Engineer: The target is a phage protein, with this sequence: MTQDEYKHLEPSKCTLYSGGLKGAEAEFGKNAEAWGVNEVNFSYKGHQMERVKDVRVLSEEELKQGDISMTIVSKRLGRNFSEAERIRRVIQCIFHMVNNGHQIFAIGWINEDGTVKGGTGWAVELGKFFNRPVHVFDQDREKWFTWKGGVWVEDTPRIQYETFVGTGTRNLTDAGYKAIKELFERSFG

The starting binder is a nanobody: EVQLVESGGGVVQPGGSLRLSCAASGFDSSHYSSYWYRQAAGIERELIASITPEGFPLYVDSVKGRFTISRDNSENTMYLQMNSLRAEDTGLYYCAKQAGLEGSHPPRGRRKEYWGQGTLVTVSS

Co-folded model of the target and the binder:
Amino acid sequence: MTQDEYKHLEPSKCTLYSGGLKGAEAEFGKNAEAWGVNEVNFSYKGHQMERVKDVRVLSEEELKQGDISMTIVSKRLGRNFSEAERIRRVIQCIFHMVNNGHQIFAIGWINEDGTVKGGTGWAVELGKFFNRPVHVFDQDREKWFTWKGGVWVEDTPRIQYETFVGTGTRNLTDAGYKAIKELFERSFG
Amino acid sequence: EVQLVESGGGVVQPGGSLRLSCAASGFDSSHYSSYWYRQAAGIERELIASITPEGFPLYVDSVKGRFTISRDNSENTMYLQMNSLRAEDTGLYYCAKQAGLEGSHPPRGRRKEYWGQGTLVTVSS
């Protein structure tokens, strides 16, 4: 165990794809900046963001590309998507995050049925659909889990791909803040 | 010979206004993301406003509605209009610019980042 020949990725060659929203996404961005990891924060005109660094405001054409994800994920979650324009725009941005980031990290709560609570569940289900590595920190259990063979397995994940998604709840707990900080420390430290 | 030079700082009473300028020379900054940061004594520098290469302004909650970022590409200059100033707005204000970010493309290596030397804003009675 002490002689892990793992080569850490170079932070400057890595890119975080996120949305700059209050909570998990802004905290991922702060950690990316602290470690010299590149950021792209997808947004749309009129969106309220907490993190205003490295923002890519999506065009209407680019936003429409994200609509395919709404059909796919609605069926997987068994939920009708909202007609509210703001919610649709956020989901469209989530598509661009998952389409560009290979490894998926999310902070939130894993439901009994294996989905993730709230809008964070959209990113998680897209990651599962695209066969991406998907990792969720469950803020109640205070542990990371990795989606493996159709189940969540307790894990201590590292950032192992040059492109990754950092997303999650707006309601970040102290454990969630710590989980993000430790993820970057394990990955680049 | 890239230079960013801030100006417009000064002493102002609470509720007052100031307009900061950031003049760029040595490059055409119209294709750069542009930022205003501020730093109070004993605190880490914080990003408070940005404007994308496409011209979209963005603000953190603490300044939204009070501060307006803008630019004049013909003068290669960026501005920060600060209204309704408060004591907590006191600090050194820096402009910064970054190149190389193009939409959702993965970056290739660390992007260049240019900084000014700062201009002091003091809000006091």
């Amino acid at each position: 165990m002490t002689q892990d020949e793992y080569k850490h990725l170079e932070p400057s060659k890595c890119t975080l794809y996120s949305g700059g929203l209050k909570g998990a996404e802004a905290e991922f961005g702060k950690n990316a900046e602290a470690w010299g990891v590149n950021e792209v924060n997808f947004s749309y005109k009129g969106h309220q963001m907490e993190r205003v660094k490295d923002v890519r405001v999506l065009s209407e054409e680019e936003l429409k590309q994200g609509d395919i994800s709404m059909t796919i994920v609605s069926k997987r979650l068994g939920r009708n998507f909202s007609e509210a324009e703001r919610i649709r725009r956020v989901i469209q941005c989530i598509f661009h995050m998952v389409n560009n980031g290979h490894q998926i990290f999310a902070i939130g709560w894993i439901n009994e049925d294996g989905t993730v609570k709230g809008g964070t569940g959209w990113a998680v289900e897209l990651g599962k659909f695209f066969n991406r590595p998907v990792h969720v920190f469950d803020q109640d259990r205070e542990k990371w889990f990795t989606w493996k063979g159709g189940v969540w397995v307790e894990d201590t994940p590292r950032i192992q791909y040059e492109t990754f998604v950092g997303t999650g709840t707006r309601n970040l707990t102290d454990a969630g803040y710590k989980a993000i900080k430790e993820l970057f420390e394990r990955s680049f430290g | 010979e890239v230079q960013l030079v801030e100006s417009g700082g000064g002493v102002v009473q609470p509720g007052g206004s100031l307009r900061l300028s950031c003049a760029a020379s040595g490059f055409d900054s119209s294709h750069y993301s542009s930022y205003w940061y501020r730093q109070a004594a004993g605190i880490e520098r914080e990003l408070i406003a940005s404007i994308t290469p496409e011209g979209f302004p963005l603000y953190v909650d603490s300044v939204k509605g009070r501060f307006t970022i803008s630019r004049d590409n013909s003068e290669n200059t960026m501005y920060l209009q600060m209204n309704s100033l408060r004591a907590e707005d006191t600090g050194l204000y820096y402009c910064a610019k970054q190149a190389g970010l193009e939409g959702s493309h993965p970056p290739r290596g660390r992007r260049k980042e240019y900084w000014g030397q700062g201009t002091l804003v003091t809000v006091s009675s």

Analyst: All the structures and binding effects here are computed predictions, not laboratory measurements.

Engineer: Numbering sequentially along each chain, binder Ser50 in CDR2 hydrogen-bonds to the backbone of target Val52. Is S50D worth synthesizing for tighter binding?

Analyst: No, it is predicted to bind far worse, and no reliable bound arrangement emerges. The site may need a small, neutral hydroxyl, whereas aspartate brings a charge that is costly to bury against backbone.

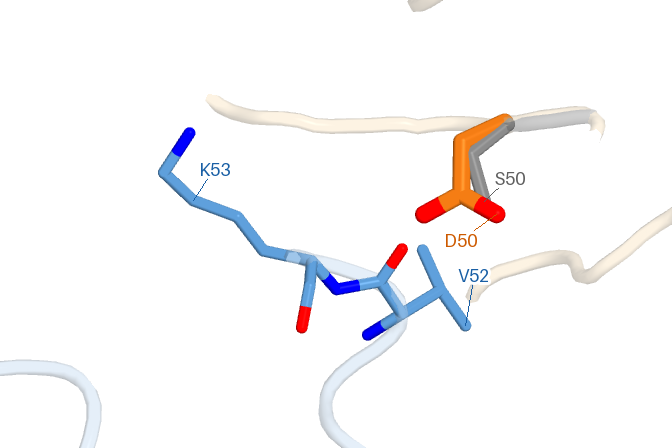
S50D is overlaid on the parent's pose near target Val52 and Lys53, with the old side chain gray, the new one orange and target residues blue. Dashes in these pictures mark polar contacts in a single prediction; the text goes by what most predictions agree on, which may be fewer bonds.

Engineer: In CDR3, Gln98 hydrogen-bonds to target Lys53, Gly109 grazes target Ser12 and Asn38, and Arg111 forms a salt bridge with target Asp54. Is binding stronger or weaker with Q98E+G109F+R111N?

Analyst: Much weaker, by prediction, with no trustworthy placement. Removing a positive charge and adding a negative one near target Asp54 could be responsible, but the mutations' effects can't be separated.

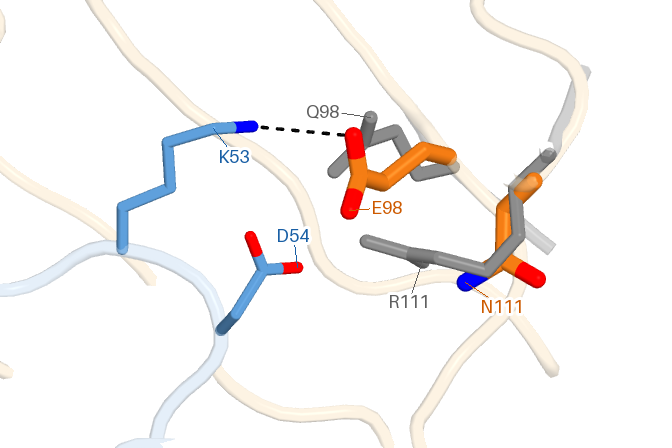
Q98E and R111N are shown with target Lys53 and Asp54.

Engineer: S50V+G103W+S104F changes Ser50 again, along with CDR3's Gly103, which brushes target Arg56, and Ser104, whose backbone hydrogen-bonds to target Tyr17. What does that do to binding?

Analyst: Predicted binding becomes far weaker, and the complex is too uncertain to interpret. Valine lacks serine's hydroxyl, and the aromatic rings may crowd the loop. Either could matter.

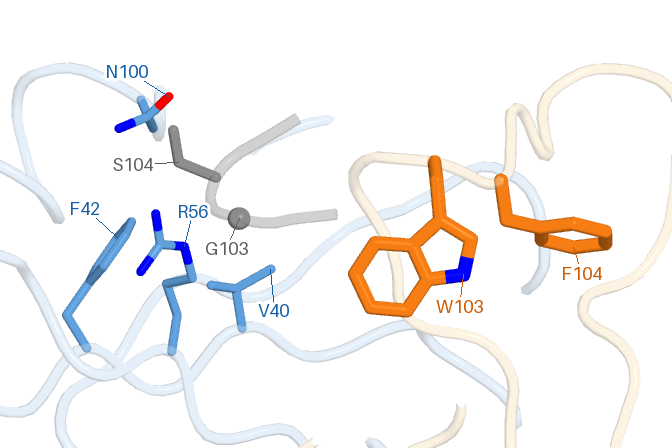
S104F and G103W are overlaid on the parent's pose near target Val40, Phe42, Arg56 and Asn100.

Engineer: Thr52 in CDR2 only just reaches target Val55. If the binder carried T52V, would binding get stronger?

Analyst: Yes, it is expected to. The new valine sits against target Val55 and Val57, and binder Pro106 gains contact with target Val40. Swapping a hydroxyl for a methyl keeps the branched shape and probably suits this nonpolar strand surface better. T52V joins the parent sequence.

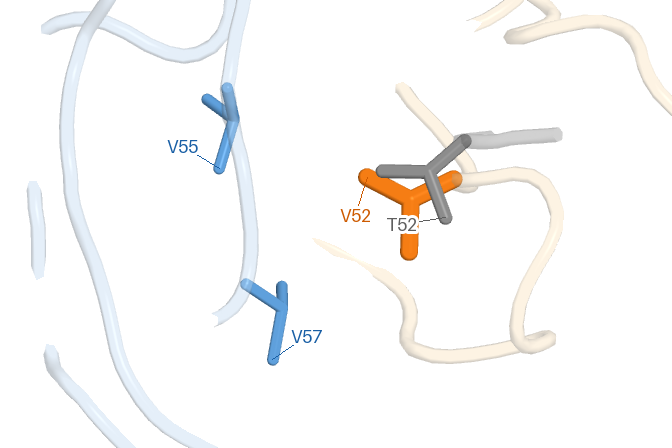
T52V is shown beside target Val55 and Val57.

Engineer: In CDR3, Leu101 rests against target Val40, Asp54 and Arg56, Arg110 skims target Gly36, and Glu113 forms a salt bridge with target Lys53. After L101M+R110Q+E113A, does the binder attach better?

Analyst: No, it is modelled as attaching far less well, without a dependable pose. Alanine cannot keep the salt bridge, and flexible methionine may fit less snugly than leucine, though no single mutation can be blamed.

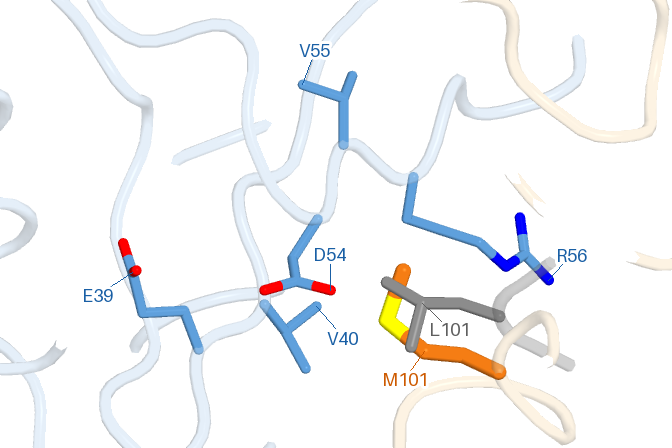
L101M is shown with target Val40, Asp54 and Arg56.

Engineer: Arg108 in CDR3 makes a salt bridge with target Glu162. Is R108L worth making for tighter binding?

Analyst: No, predicted binding is far worse, and the binder's position is unresolved. Leucine cannot pair with glutamate, so the likely cost is losing that attraction while putting a greasy group in a polar spot.

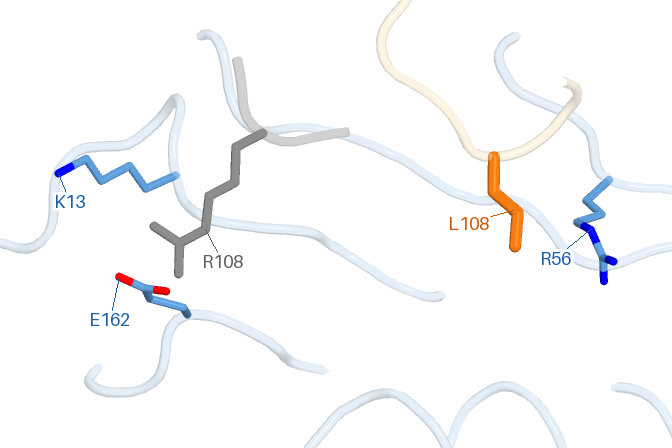
R108L is overlaid on the parent's pose near target Lys13, Arg56 and Glu162.

Engineer: Phe56 in CDR2 lies against target Lys45 and Val57. Which word fits binding with F56Y, stronger or weaker?

Analyst: Stronger, in the prediction. Tyrosine keeps the contact with target Lys45, gives up packing against Val57 and hydrogen-bonds to the backbone of Gly46. Its added hydroxyl plausibly anchors it to that target loop. The parent sequence now carries T52V+F56Y.

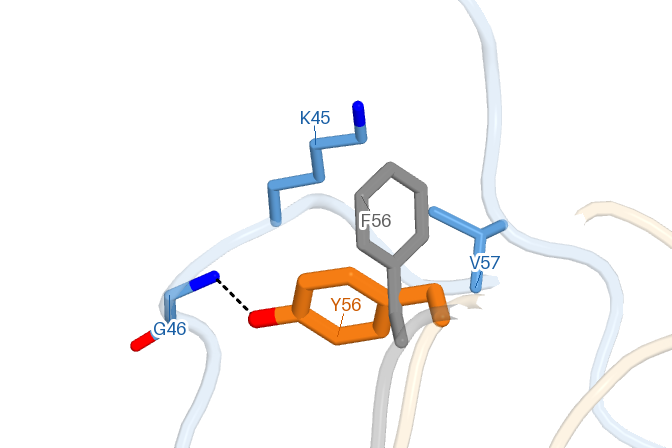
F56Y is shown with target Lys45, Gly46 and Val57.

Engineer: In CDR3, Pro106 contacts target Thr15, Asn38 and Val40, Pro107 grazes that same Asn38, and Glu113 pairs with target Lys53. What consequence does P106Y+P107L+E113Q have?

Analyst: Computed binding becomes weaker. Tyr106 leans on target Tyr17, Leu107 only brushes target Thr15 and Tyr17, and Gln113 hydrogen-bonds to Lys53 in place of the salt bridge. Binder Tyr37 loses its hydrogen bond to that lysine, while Leu101 gains one from its backbone to target Arg56. Losing proline stiffness or the charge pair could explain the decline.

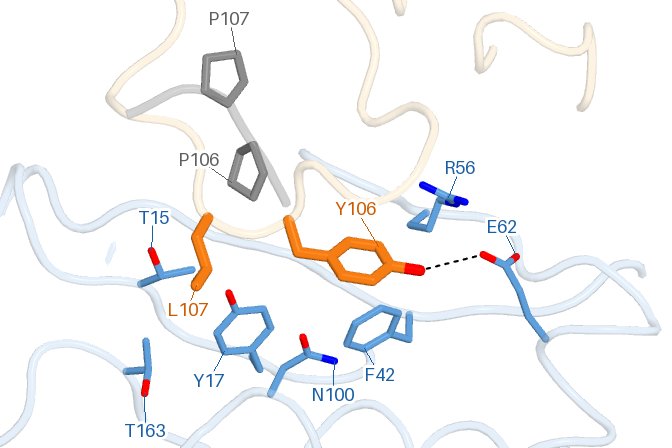
P106Y and P107L are shown near target Thr15, Tyr17 and Phe42, with the old binder overlaid on the new pose.

Engineer: The binder's Val52 nestles against target Val55 and Val57. Would going back with V52T strengthen binding?

Analyst: No, it is predicted to weaken. Threonine makes only glancing contact with those valines, although binder Tyr56 picks up packing against target Val57. This supports a preference for a nonpolar side chain in this setting, and the parent sequence keeps valine.

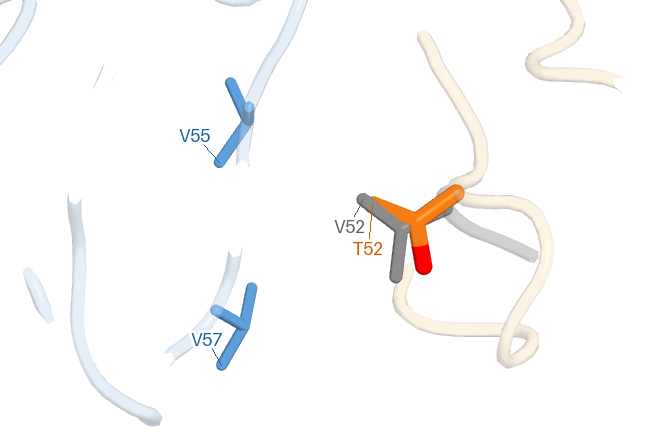
V52T is shown beside target Val55 and Val57.

Engineer: His31 in CDR1 has no lasting contact with the target. Does the binder attach better after H31G?

Analyst: No, it is expected to attach about as before. Glycine makes no consistent contact either, which may be why the change is tolerated. Binder Val52 loses its packing against target Val55 and Val57 without an evident penalty. The parent sequence keeps His31.

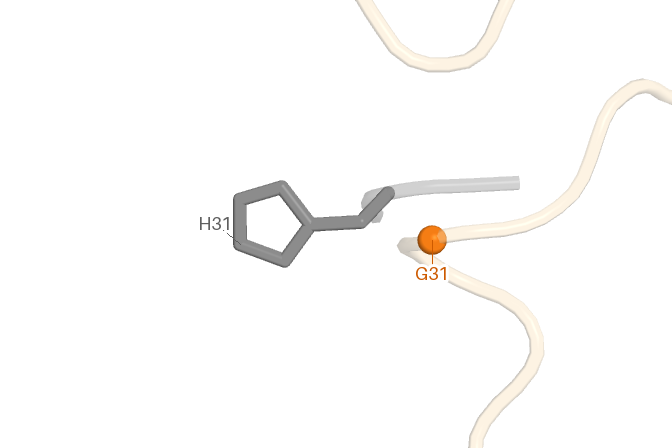
H31G is shown with no target residue close enough to draw.

Engineer: Binder Val52 meets target Val55 and Val57, and binder Tyr56 touches target Lys45 and bonds to the Gly46 backbone. Ala99 in CDR3 has no regular partner. Is V52T+Y56D+A99L worth synthesizing?

Analyst: Yes, likely worth it, as predicted binding improves. Thr52 only grazes target Val55, Asp56 rests against target Val57, and Leu99 has no persistent target contact. In the framework, Val60 gains packing against target Val52. Binder Gln98 gains a hydrogen bond to target Lys53 as binder Tyr37 loses one.

These contacts don't clearly explain the gain. Since V52T alone is unfavorable, the benefit presumably comes from Y56D, A99L or the combination, perhaps through a shift in how the binder sits. All three mutations enter the parent sequence.

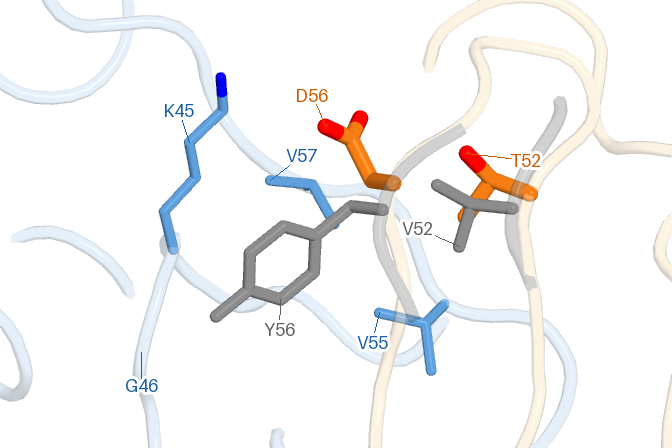
Y56D and V52T are shown with target Lys45, Gly46, Val55 and Val57.

Engineer: In CDR3, Leu101 lies against target Val40, Asp54 and Arg56. Ser104 touches target Phe42, and both its backbone and binder His105 hydrogen-bond to target Tyr17. Is L101F+S104G+H105R stronger or weaker?

Analyst: Far weaker, as modelled. Phe101 keeps leucine's partners, but Gly104 merely skims target Arg56, and Arg105 only brushes target Tyr17, Asn100 and Thr163. Binder Val60 loses its contact with target Val52, and binder Gly103 its backbone bond to target Arg56.

There are gains: binder Pro106 meets target Val40, Arg108 pairs with target Glu162, and Gly109 bonds backbone to backbone with target Ser12. The loop seems to settle differently, possibly because of the lost Tyr17 bonds or the larger ring.

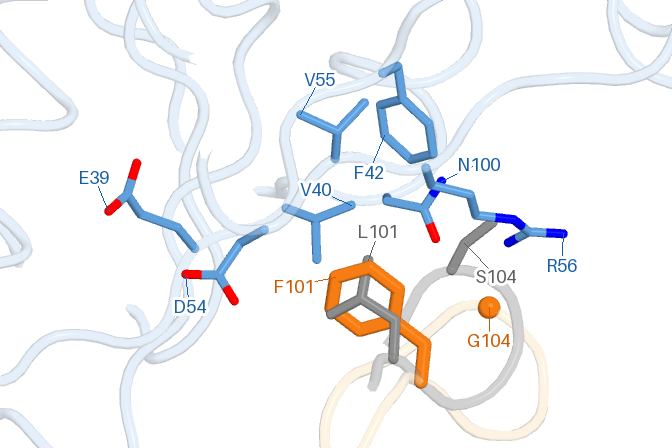
L101F and S104G are shown with target Val40, Phe42, Asp54 and Arg56.

Engineer: What does L101F alone do, at that same patch of target Val40, Asp54 and Arg56?

Analyst: Predicted binding again becomes much weaker. Phenylalanine touches the same residues, while binder Gln98 loses its hydrogen bond to target Lys53. A flat, bulky ring probably fits less well than branched leucine and disturbs its neighbors. This mutation could be enough to account for the previous variant's decline.

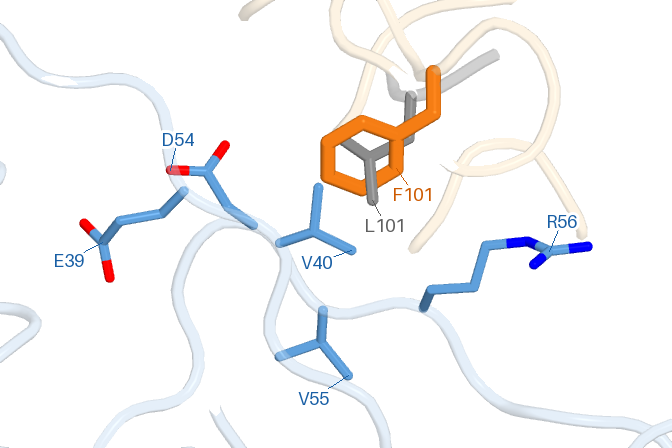
L101F is shown with target Val40, Asp54 and Arg56.

Engineer: In CDR2, Asp56 touches target Val57, and Leu58 covers target Val52, Val55 and Val57. Ser104 in CDR3 engages target Tyr17 and Phe42. Would D56Y+L58M+S104H bind more strongly?

Analyst: No, it is expected to weaken sharply, with no credible bound geometry. Tyrosine is accommodated at position 56 in an earlier parent, so suspicion falls more on disturbing Leu58's fit or enlarging Ser104, though neither is isolated.

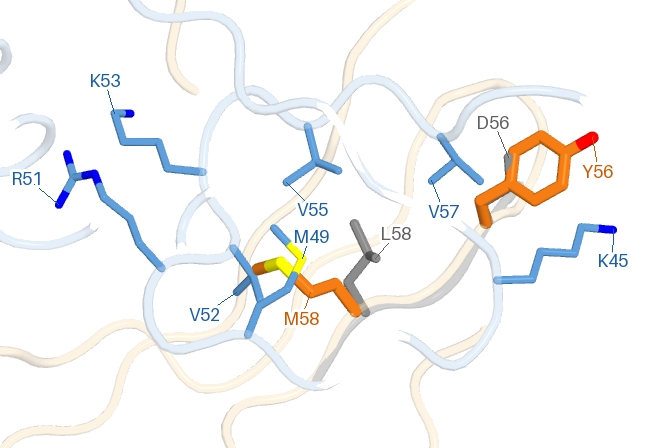
L58M and D56Y are overlaid on the parent's pose near target Lys45, Val52, Val55 and Val57.

Engineer: Binder Ser50 still bonds to the backbone of target Val52. Does S50R make it attach better?

Analyst: No, far less well by prediction, and its placement is uncertain. Arginine is probably too long for this spot. With aspartate also unfavorable, and valine in a combined variant, the position appears to need serine's small size and hydroxyl.

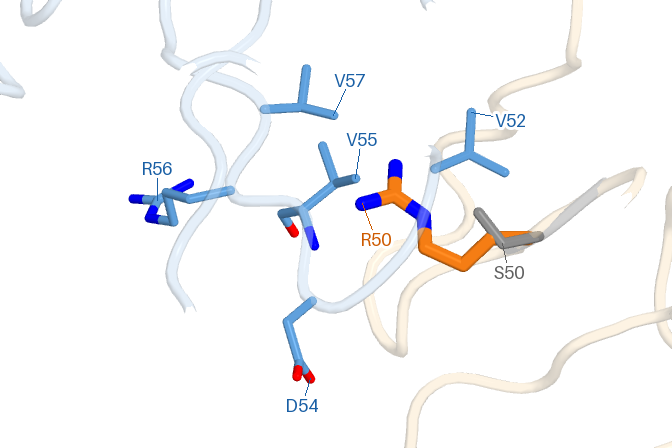
S50R is overlaid on the parent's pose near target Val52, Asp54 and Val55.

Engineer: Binder Leu58 spans target Val52, Val55 and Val57. If I want tighter binding, should I make L58Y?

Analyst: No, it is computed to bind far worse, with no convincing complex. The valine cluster likely suits a compact aliphatic side chain, whereas tyrosine brings a rigid ring and a polar tip.

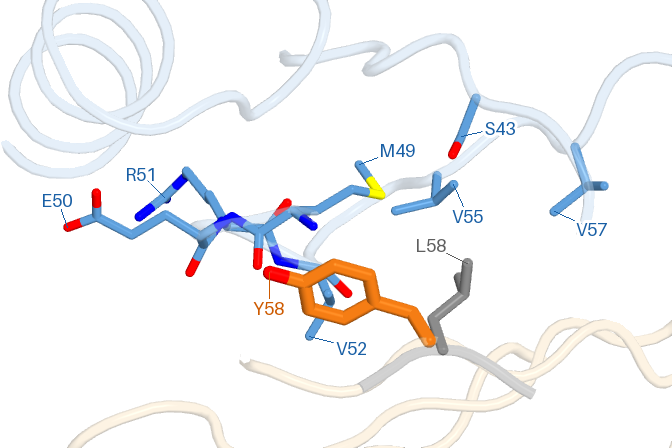
L58Y is overlaid on the parent's pose near target Met49, Val52, Val55 and Val57.

Engineer: Tyr35 in CDR1 lies along target Lys53 and hydrogen-bonds to the backbone of target Asp54. Stronger or weaker with Y35K?

Analyst: Much weaker is the prediction, and no new contacts can be trusted. Lysine gives up the ring's packing surface and may be repelled by target Lys53, despite the acidic residue next door.

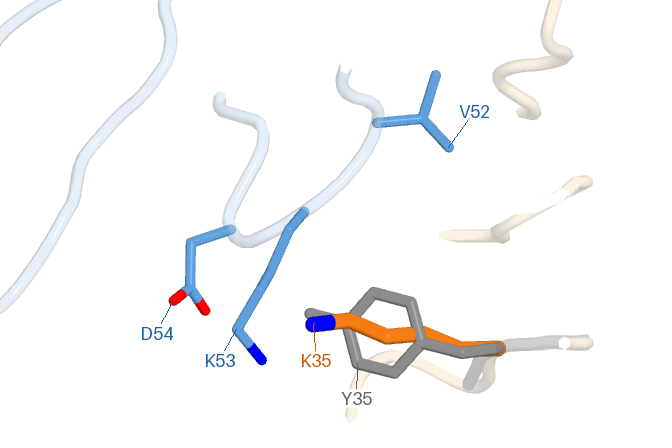
Y35K is overlaid on the parent's pose near target Val52, Lys53 and Asp54.

Engineer: The binder's Glu54, in CDR2, has no stable target contact. What consequence does E54G have?

Analyst: Modelled binding becomes far weaker, although glycine has no stable contact either. Binder Val60, Gln98 and Ser104 lose their contacts with target Val52, Lys53 and Phe42, respectively. Binder Tyr37 gains a hydrogen bond to target Lys53, and binder Asp61 and Lys64 gain bonds to target Gln48. Glycine might loosen CDR2 and shift the interface, but the contacts don't establish a cause.

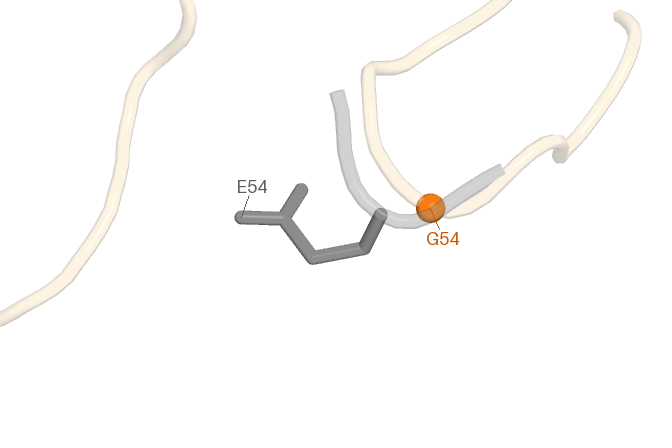
E54G is shown with no target residue near enough to draw.

Engineer: Which design comes out best overall?

Analyst: The parent sequence left by V52T+Y56D+A99L. With position 52 back to threonine, it differs from the start by F56D+A99L. It is predicted to bind far better than the start, with moderate confidence in the modelled interface.

Its sequence is: EVQLVESGGGVVQPGGSLRLSCAASGFDSSHYSSYWYRQAAGIERELIASITPEGDPLYVDSVKGRFTISRDNSENTMYLQMNSLRAEDTGLYYCAKQLGLEGSHPPRGRRKEYWGQGTLVTVSS

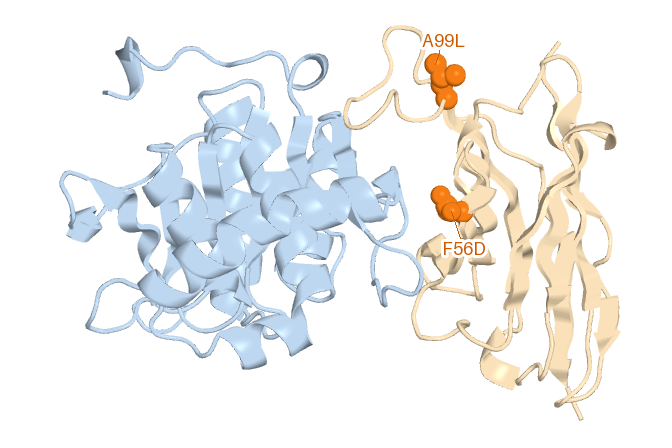
The whole final complex is shown with the target pale blue, the binder pale orange and the side chains that differ from the start as orange spheres.

Engineer: What does this target want from a binder?

Analyst: The predictions favor a close fit along target Val52 to Val57. Aliphatic side chains at binder Leu47, Leu58 and Val60 cover the valines, while the hydroxyls of Ser50 and Tyr35 bond to target backbone. Complementary polar groups complete the grip: binder Gln98 and Glu113 meet target Lys53, and binder Arg111 pairs with target Asp54.

In CDR3, they favor leucine at 101 against target Val40, Asp54 and Arg56, with Ser104 and His105 bonding to target Tyr17 and Pro106 resting on target Thr15 and Asn38. Binder positions 52, 56 and 99 leave room for change, but Asp56 and Leu99 are supported only together, alongside Thr52.

They argue against charge or bulk at binder position 50, aromatic rings at 58 or 101, lysine at 35 and leucine in place of Arg108. They also disfavor glycine at 54, so even a position without a steady target contact can matter.